The target is a response regulator from Bacteroidia: MADENNTLLYVDDESINLMLFDKLFSKNYNVITAESGFKALDLMQKHPEIKLIFSDMKMPEMNGIEFIKKAQQQYSDKCYYIISGYEINDEIDEALTKGLISDYFKKPFNMVELNNAIQKNLEQ

The starting binder is a nanobody, numbered sequentially along its chain: QVQLVESGGGLVQAGGSLRLSCAASGRTSSIFIMGWFRQAPGKEREIVGAIILAMSAVYYADSVRGRVTISRDYAQNTVYLQMNSLKPEDTAVYYCAATADDDVGGLEEPGAYDYWGQGTQVTVSS

The predicted pose of the binder on its target:
């Protein structure tokens, strides 16, 4: 019952980042990883217990904002975050303003700050 | 096979700032984690902060929380440690360290790092 409140989805096209995110966060959370926005959408259907979604911005074929727009159409009750490099643009700012994402983390992202955001959200 | 060179140390008054640089050369493509450590006289070497390069994720020790920032320059294989609001207790030799090991659970431990620079002295006067 309470386990569904600590399940995260991390979306990134680089397998090394998926493995590292899992190593960093699976000690304290249930971590699901996806190598693309397409795979992420499939996993969200299979795992309704996912509550928080973190997506890298730059991915082939479907970037993080495009993925989140599609996910929001069916899963508007989830919390979405973007992790972005130095290429912050108007697309990310617009997504934040429209409430498509709850926040974004600029790389290099602070692991403690990201963990604090997770903890704060899961306590609700 | 990896060589690390620190620079930017020196004497600074309390409340001041310094930016340390760590330039990496050699087989740098294998590096997973780069860390900043410090050792005050008579004390053990301790973590200041680290960056996991592939993810661009950073960690900072509690003793320096809110006062330091790690950044990198991909073009020059250089990692920076920006230190602000310096205190006399920050006086130490600062070391850059690196490892090819992807064991992120050990990033705080000096023993997890394979390569070390020779250190740069930071002295904070009152």
């Amino acid at each position: 019952m309470a386990d569904e409140n600590n399940t995260l989805l991390y979306v990134d096209d680089e397998s090394i980042n998926l493995m590292l995110f899992d190593k960093l966060f699976s000690k304290n959370y249930n971590v699901i990883t996806a190598e693309s926005g397409f795979k992420a959408l499939d996993l969200m259907q299979k795992h309704p217990e996912i509550k928080l979604i973190f997506s890298d911005m730059k991915m082939p074929e479907m970037n993080g904002i495009e993925f989140i727009k599609k996910a929001q159409q069916q899963y508007s009750d989830k919390c979405y975050y973007i992790i972005s490099g130095y290429e912050i643009n108007d697309e990310i700012d617009e997504a934040l303003t429209k409430g498509l994402i709850s926040d974004y983390f600029k790389k290099p992202f602070n692991m403690v700050e990201l963990n604090n955001a997770i903890q704060k959200n899961l306590e609700q | 096979q990896v060589q690390l060179v620190e620079s930017g140390g020196g004497l600074v008054q309390a409340g001041g700032s310094l930016r340390l640089s760590c330039a990496a050369s050699g087989r740098t493509s294998s590096i997973f984690i780069m860390g900043w450590f410090r050792q005050a006289p008579g004390k053990e070497r301790e973590i200041v902060g680290a960056i996991i390069l592939a993810m661009s994720a950073v960690y900072y020790a509690d003793s320096v929380r809110g006062r330091v920032t790690i950044s990198r320059d991909y073009a020059q294989n250089t990692v920076y440690l920006q230190m602000n609001s310096l205190k006399p207790e920050d006086t130490a030799v600062y070391y850059c360290a690196a490892t090819a090991d992807d064991d992120v659970g050990g990033l705080e431990e000096p023993g997890a790092y394979d390569y070390w620079g020779q250190g740069t002295q930071v002295t904070v006067s009152s």

The target's site combines a largely hydrophobic helical surface, including Ile16, Leu20, Phe21 and Leu24, with the stretch from Lys107 to Val112. The nanobody meets it mainly through CDR2 and CDR3. All structures here are predictions, and the binding outcomes are computed from them rather than measured. Every change is to the nanobody, and each candidate is built on and compared with the running best.

The first candidate combines Val58Tyr and Asp102Glu. In CDR2, Val58 touches target Pro108 and Asn110 and forms backbone hydrogen bonds with Phe109 and Met111; in CDR3, Asp102 makes a salt bridge with target Lys23. The modelled interaction gets much weaker, and no reliable pose emerges. Tyrosine may crowd the paired backbones, but neither change is tested alone.

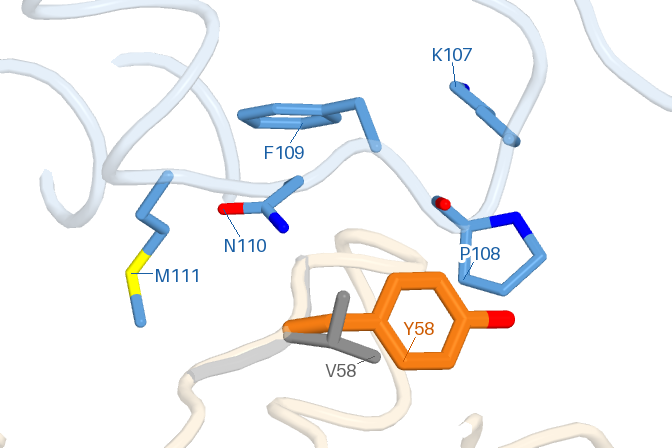
Val58Tyr laid onto the earlier pose beside target Lys107 to Met111, with the old side chain gray, the new one orange and target residues blue. In every panel, a dashed line is a polar contact in that particular model; the text counts only contacts that most of the models share.

Gly105Asp alters a CDR3 residue with no consistent target contact. It is predicted to be neutral and is not kept. The aspartate forms a salt bridge with target Lys27, but such pairs often gain little over being surrounded by water.

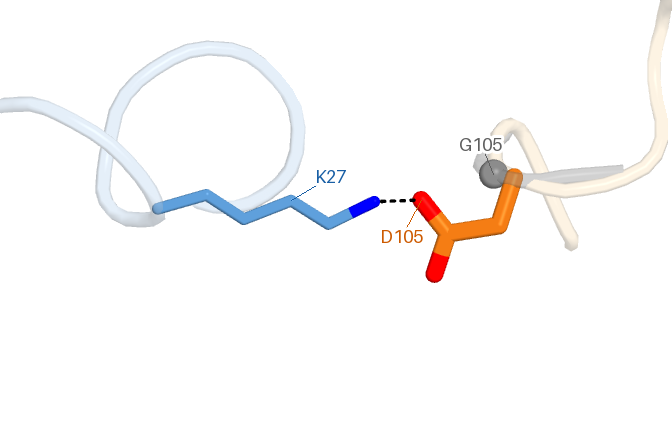
Gly105Asp with target Lys27.

Next come Ala54Lys and Leu107Ile. Ala54 in CDR2 grazes target Ile16, Asn17 and Leu20, while Leu107 in CDR3 brushes target Met111. Predicted binding is essentially unchanged, so the starting design stays. Lys54 only skims Asn17 and Leu20, and Ile107 makes no lasting contact, suggesting that neither adds useful packing.

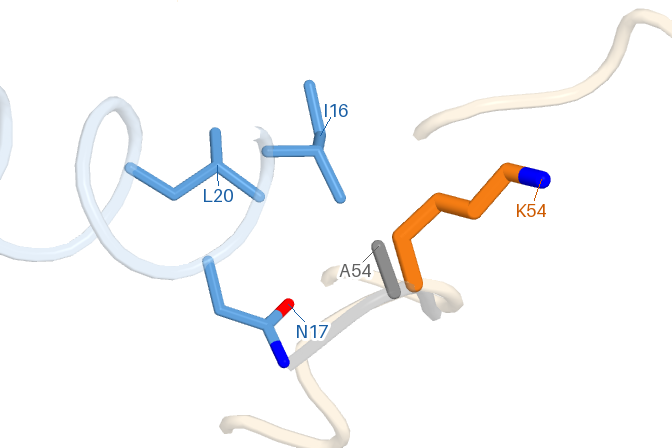
Ala54Lys with target Ile16, Asn17 and Leu20.

Ser56Gln is paired with Asp102Leu. Ser56 in CDR2 lies against target Lys107 and Pro108, its backbone bonded to Phe109, and Asp102 pairs with Lys23. Together they are predicted to strengthen binding, and both enter the running best. Gln56 keeps serine's contacts, while Leu102 trades the salt bridge for target Ile16 and Met19. Covering nonpolar surface may be worth more than the charge pair, though either change could be responsible.

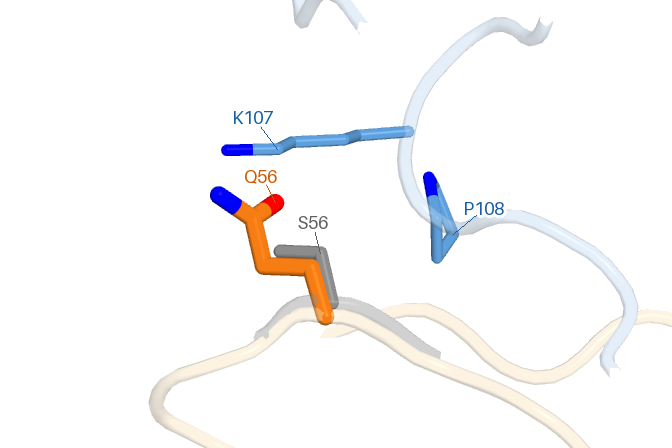
Ser56Gln with target Lys107 and Pro108.

Ala57Gly removes a CDR2 methyl group that rests against target Phe109 and Met111. The change is predicted to be strongly deleterious, leaving no dependable pose. Glycine probably both opens a gap and loosens the segment that pairs with the target's backbone.

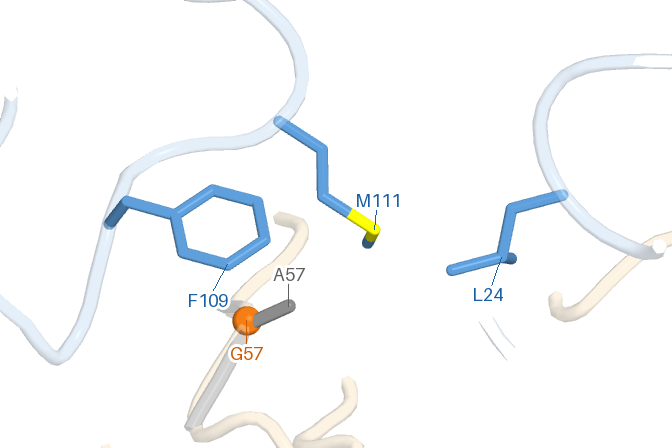
Ala57Gly with target Leu24, Phe109 and Met111.

Ala54Asn and Met55Leu alter neighbors in CDR2. Ala54 has only its glancing contacts, whereas Met55 sits among target Leu20, Phe21, Leu24 and Phe109. The modelled interaction gets stronger, and both are carried forward. Asn54 settles against Ile16. Leu55 gives up Leu24 but adds Tyr10 and Asn17, with a hydrogen bond from its backbone to the latter. Leucine may fit this pocket more snugly, although the credit belongs to the pair.

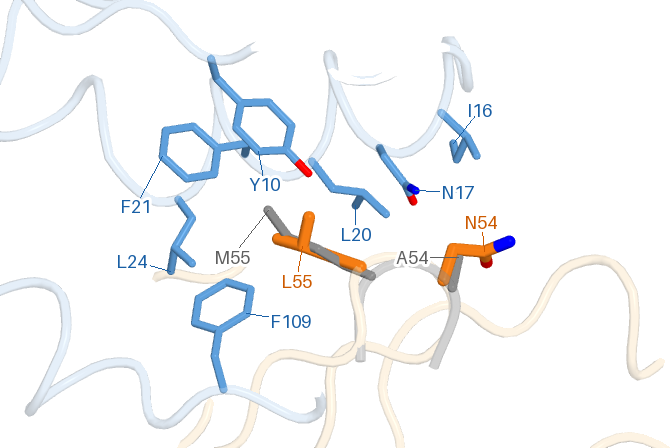
Met55Leu and Ala54Asn with target Tyr10, Ile16, Asn17, Leu20, Phe21, Leu24 and Phe109.

Leu55Phe puts a ring where leucine contacts target Tyr10, Asn17, Leu20, Phe21 and Phe109. This is predicted to weaken binding. The ring also reaches Leu24, but the Asn17 hydrogen bond disappears, and nanobody Ile52 and Asn54 lose target Met111 and Ile16, respectively. The extra bulk seems to displace the loop.

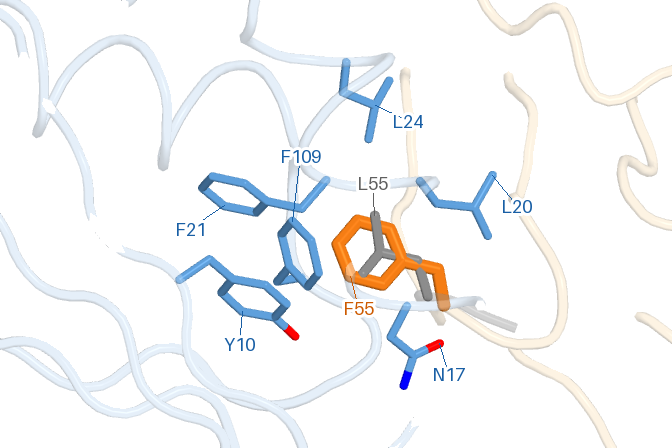
Leu55Phe with target Tyr10, Asn17, Leu20, Phe21, Leu24 and Phe109.

Another candidate joins Ala57Leu and Leu107Pro. Ala57 contacts target Phe109 and Met111, and nanobody Leu107 by now rests on Met111 too. The modelled interaction weakens. Leu57 additionally reaches target Phe25, and nanobody Asp103 gains a salt bridge with Lys23, but Pro107 only grazes Met111 and Leu55 loses its hydrogen bond. Crowding at 57 or a proline-altered CDR3 could explain the decline.

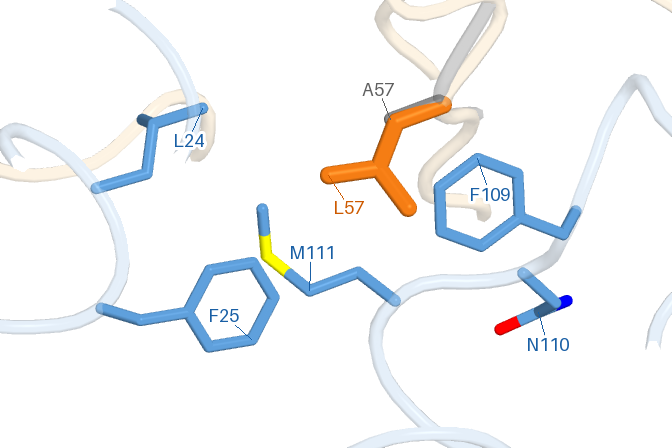
Ala57Leu with target Leu24, Phe25, Phe109, Asn110 and Met111.

Ile52Asn replaces a CDR2 side chain lying against target Leu20, Leu24 and Met111. Predicted binding falls sharply, and the complex cannot be modelled with confidence. A polar amide likely finds no hydrogen-bond partners among these nonpolar groups.

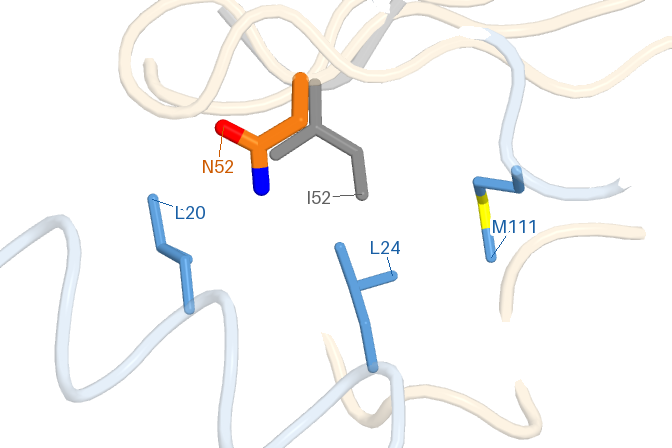
Ile52Asn with target Leu20, Leu24 and Met111.

Leu55Val shortens the residue in the target pocket formed by Tyr10, Asn17, Leu20, Phe21 and Phe109. It is predicted to weaken binding greatly, with no trustworthy pose. Valine branches beside the backbone and probably cannot reach as deeply as leucine or methionine.

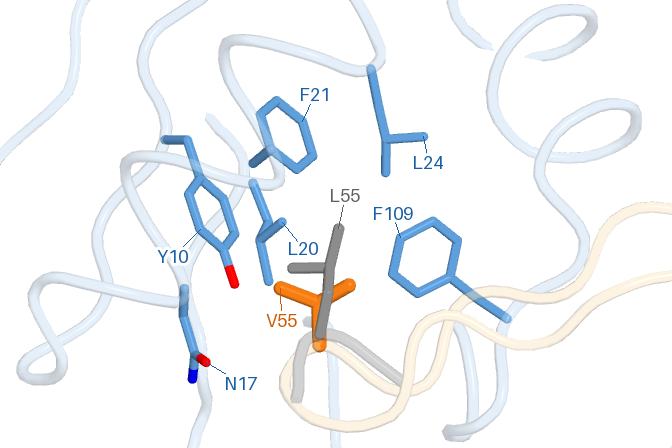
Leu55Val with target Tyr10, Asn17, Leu20, Phe21, Leu24 and Phe109.

Leu55Val is then combined with Val58Thr, altering both the pocket residue and the valine that touches target Pro108 and Asn110. The modelled interaction is far weaker, and the pose is again uncertain. Since Leu55Val does this alone, little can be learned about threonine.

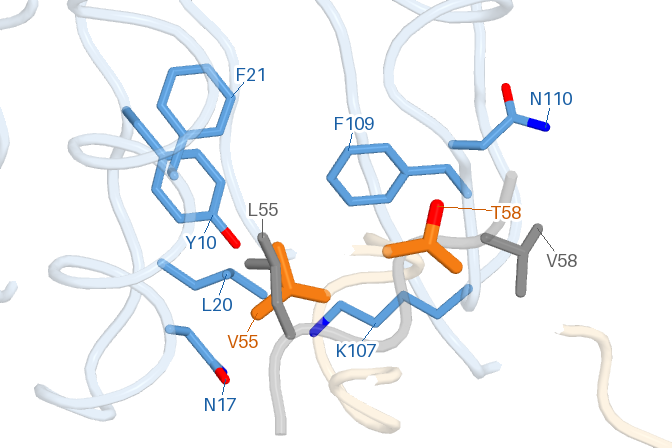
Leu55Val and Val58Thr with target Tyr10, Asn17, Leu20, Phe21, Lys107, Phe109 and Asn110.

Gln56Thr changes the residue beside target Lys107 and Pro108. The result is predicted to be deleterious. Threonine keeps both contacts and the backbone bond to Phe109, so the contacts do not explain the loss.

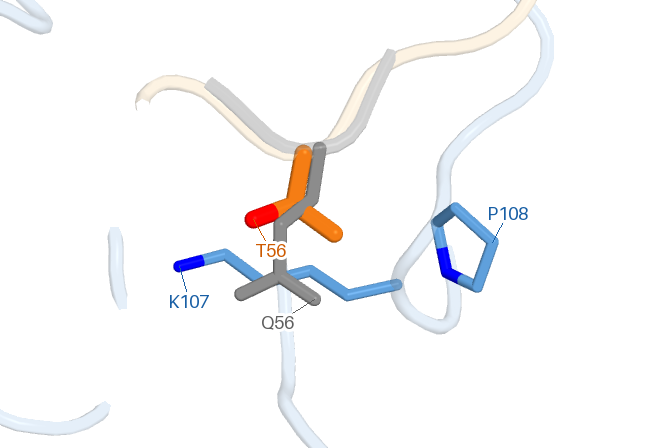
Gln56Thr with target Lys107 and Pro108.

Leu107Phe enlarges the CDR3 residue resting on target Met111. The change is predicted to be beneficial and joins the running best. Phe107 spans target Leu24 and Met111, while nanobody Val104 exchanges Lys23 for Leu20. The ring plausibly covers hydrophobic surface that leucine leaves open.

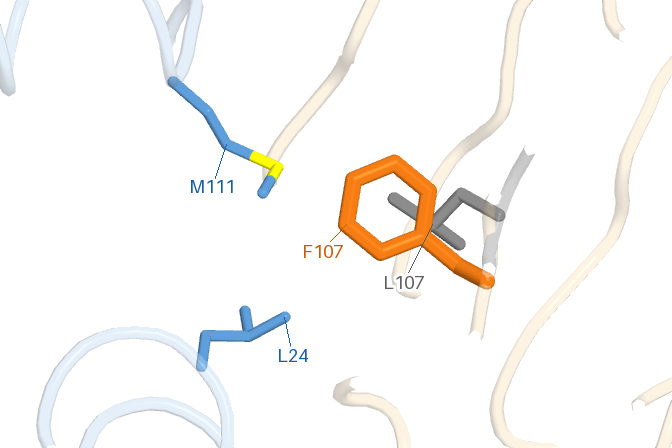
Leu107Phe with target Leu24 and Met111.

Leu55Phe is now paired with Asp103Asn. Leu55 occupies its pocket and bonds to target Asn17, while Asp103 in CDR3 brushes Lys23. The modelled interaction becomes much weaker. Phe55 again lacks that bond, Asn103 has no persistent contact, and nanobody Asn54, Val104 and Phe107 lose Ile16, Leu20 and Leu24, respectively. The drop is larger than with Leu55Phe earlier, perhaps because of the lost charge or the different residue at 107.

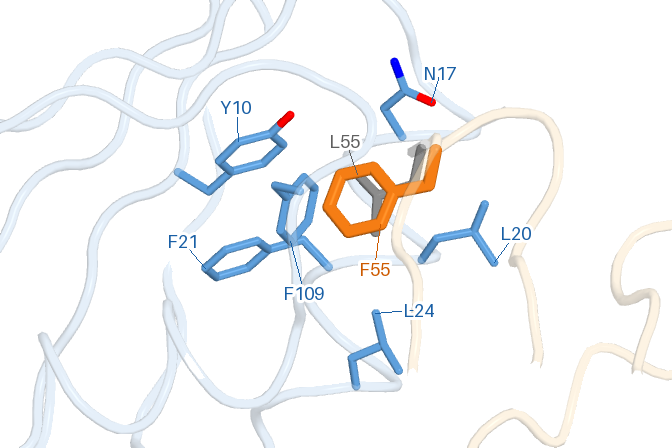
Leu55Phe with target Tyr10, Asn17, Leu20, Phe21, Leu24 and Phe109.

Asn54Gly and Gln56Ser shrink residues that touch target Ile16 and target Lys107 and Pro108, respectively. The combination is predicted to weaken binding. Ser56 retains glutamine's contacts, but Gly54 merely skims Asn17 and Leu20, and Leu55 loses its hydrogen bond. A looser loop may be the cause, though the two effects cannot be separated.

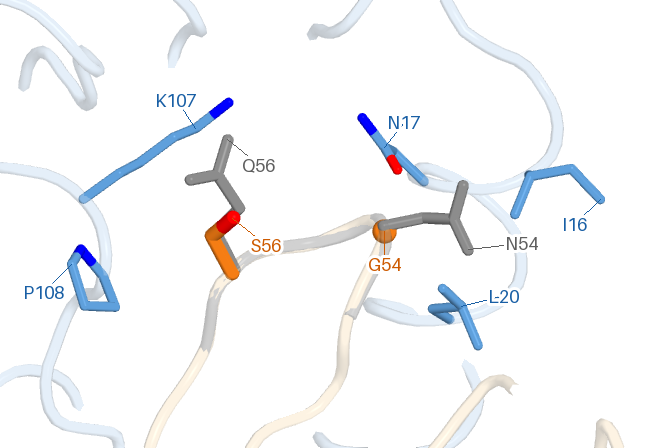
Gln56Ser and Asn54Gly with target Ile16, Asn17, Leu20, Lys107 and Pro108.

The best design overall carries Ala54Asn, Met55Leu, Ser56Gln, Asp102Leu and Leu107Phe. Its interface is modelled confidently, and it is predicted to bind far more strongly than the starting nanobody: QVQLVESGGGLVQAGGSLRLSCAASGRTSSIFIMGWFRQAPGKEREIVGAIILNLQAVYYADSVRGRVTISRDYAQNTVYLQMNSLKPEDTAVYYCAATADLDVGGFEEPGAYDYWGQGTQVTVSS

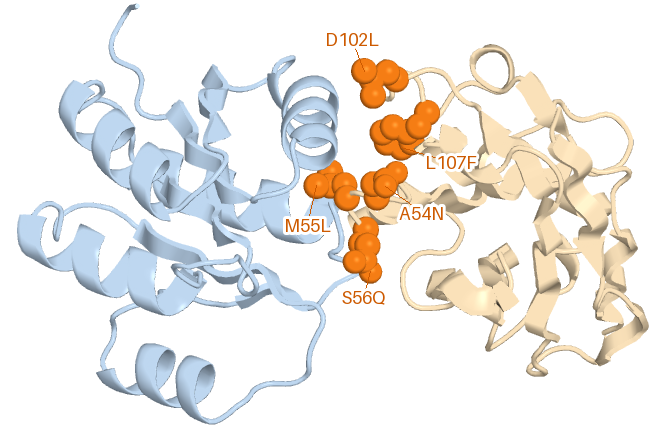
The final complex, with the target pale blue, the binder pale orange and side chains that differ from the start as orange spheres.

The predictions favor a closely fitted hydrophobic interface centered on the nanobody's CDR2. Position 52 needs a nonpolar side chain such as isoleucine, and 55 suits leucine, against target Tyr10, Leu20, Phe21 and Phe109. Gln56, a small Ala57 and Val58 follow the target's Lys107 to Met111 stretch, with backbone bonds worth preserving. In CDR3, phenylalanine at 107 is favored over leucine for covering target Leu24 and Met111. Asn54 and Leu102 belong to the preferred design, though each is supported only in combination.

The predictions argue against asparagine at 52, valine or phenylalanine at 55, threonine at 56 and glycine at 57. They show no clear reward for adding salt bridges to the target's lysines, favoring instead nonpolar side chains of the right size and shape.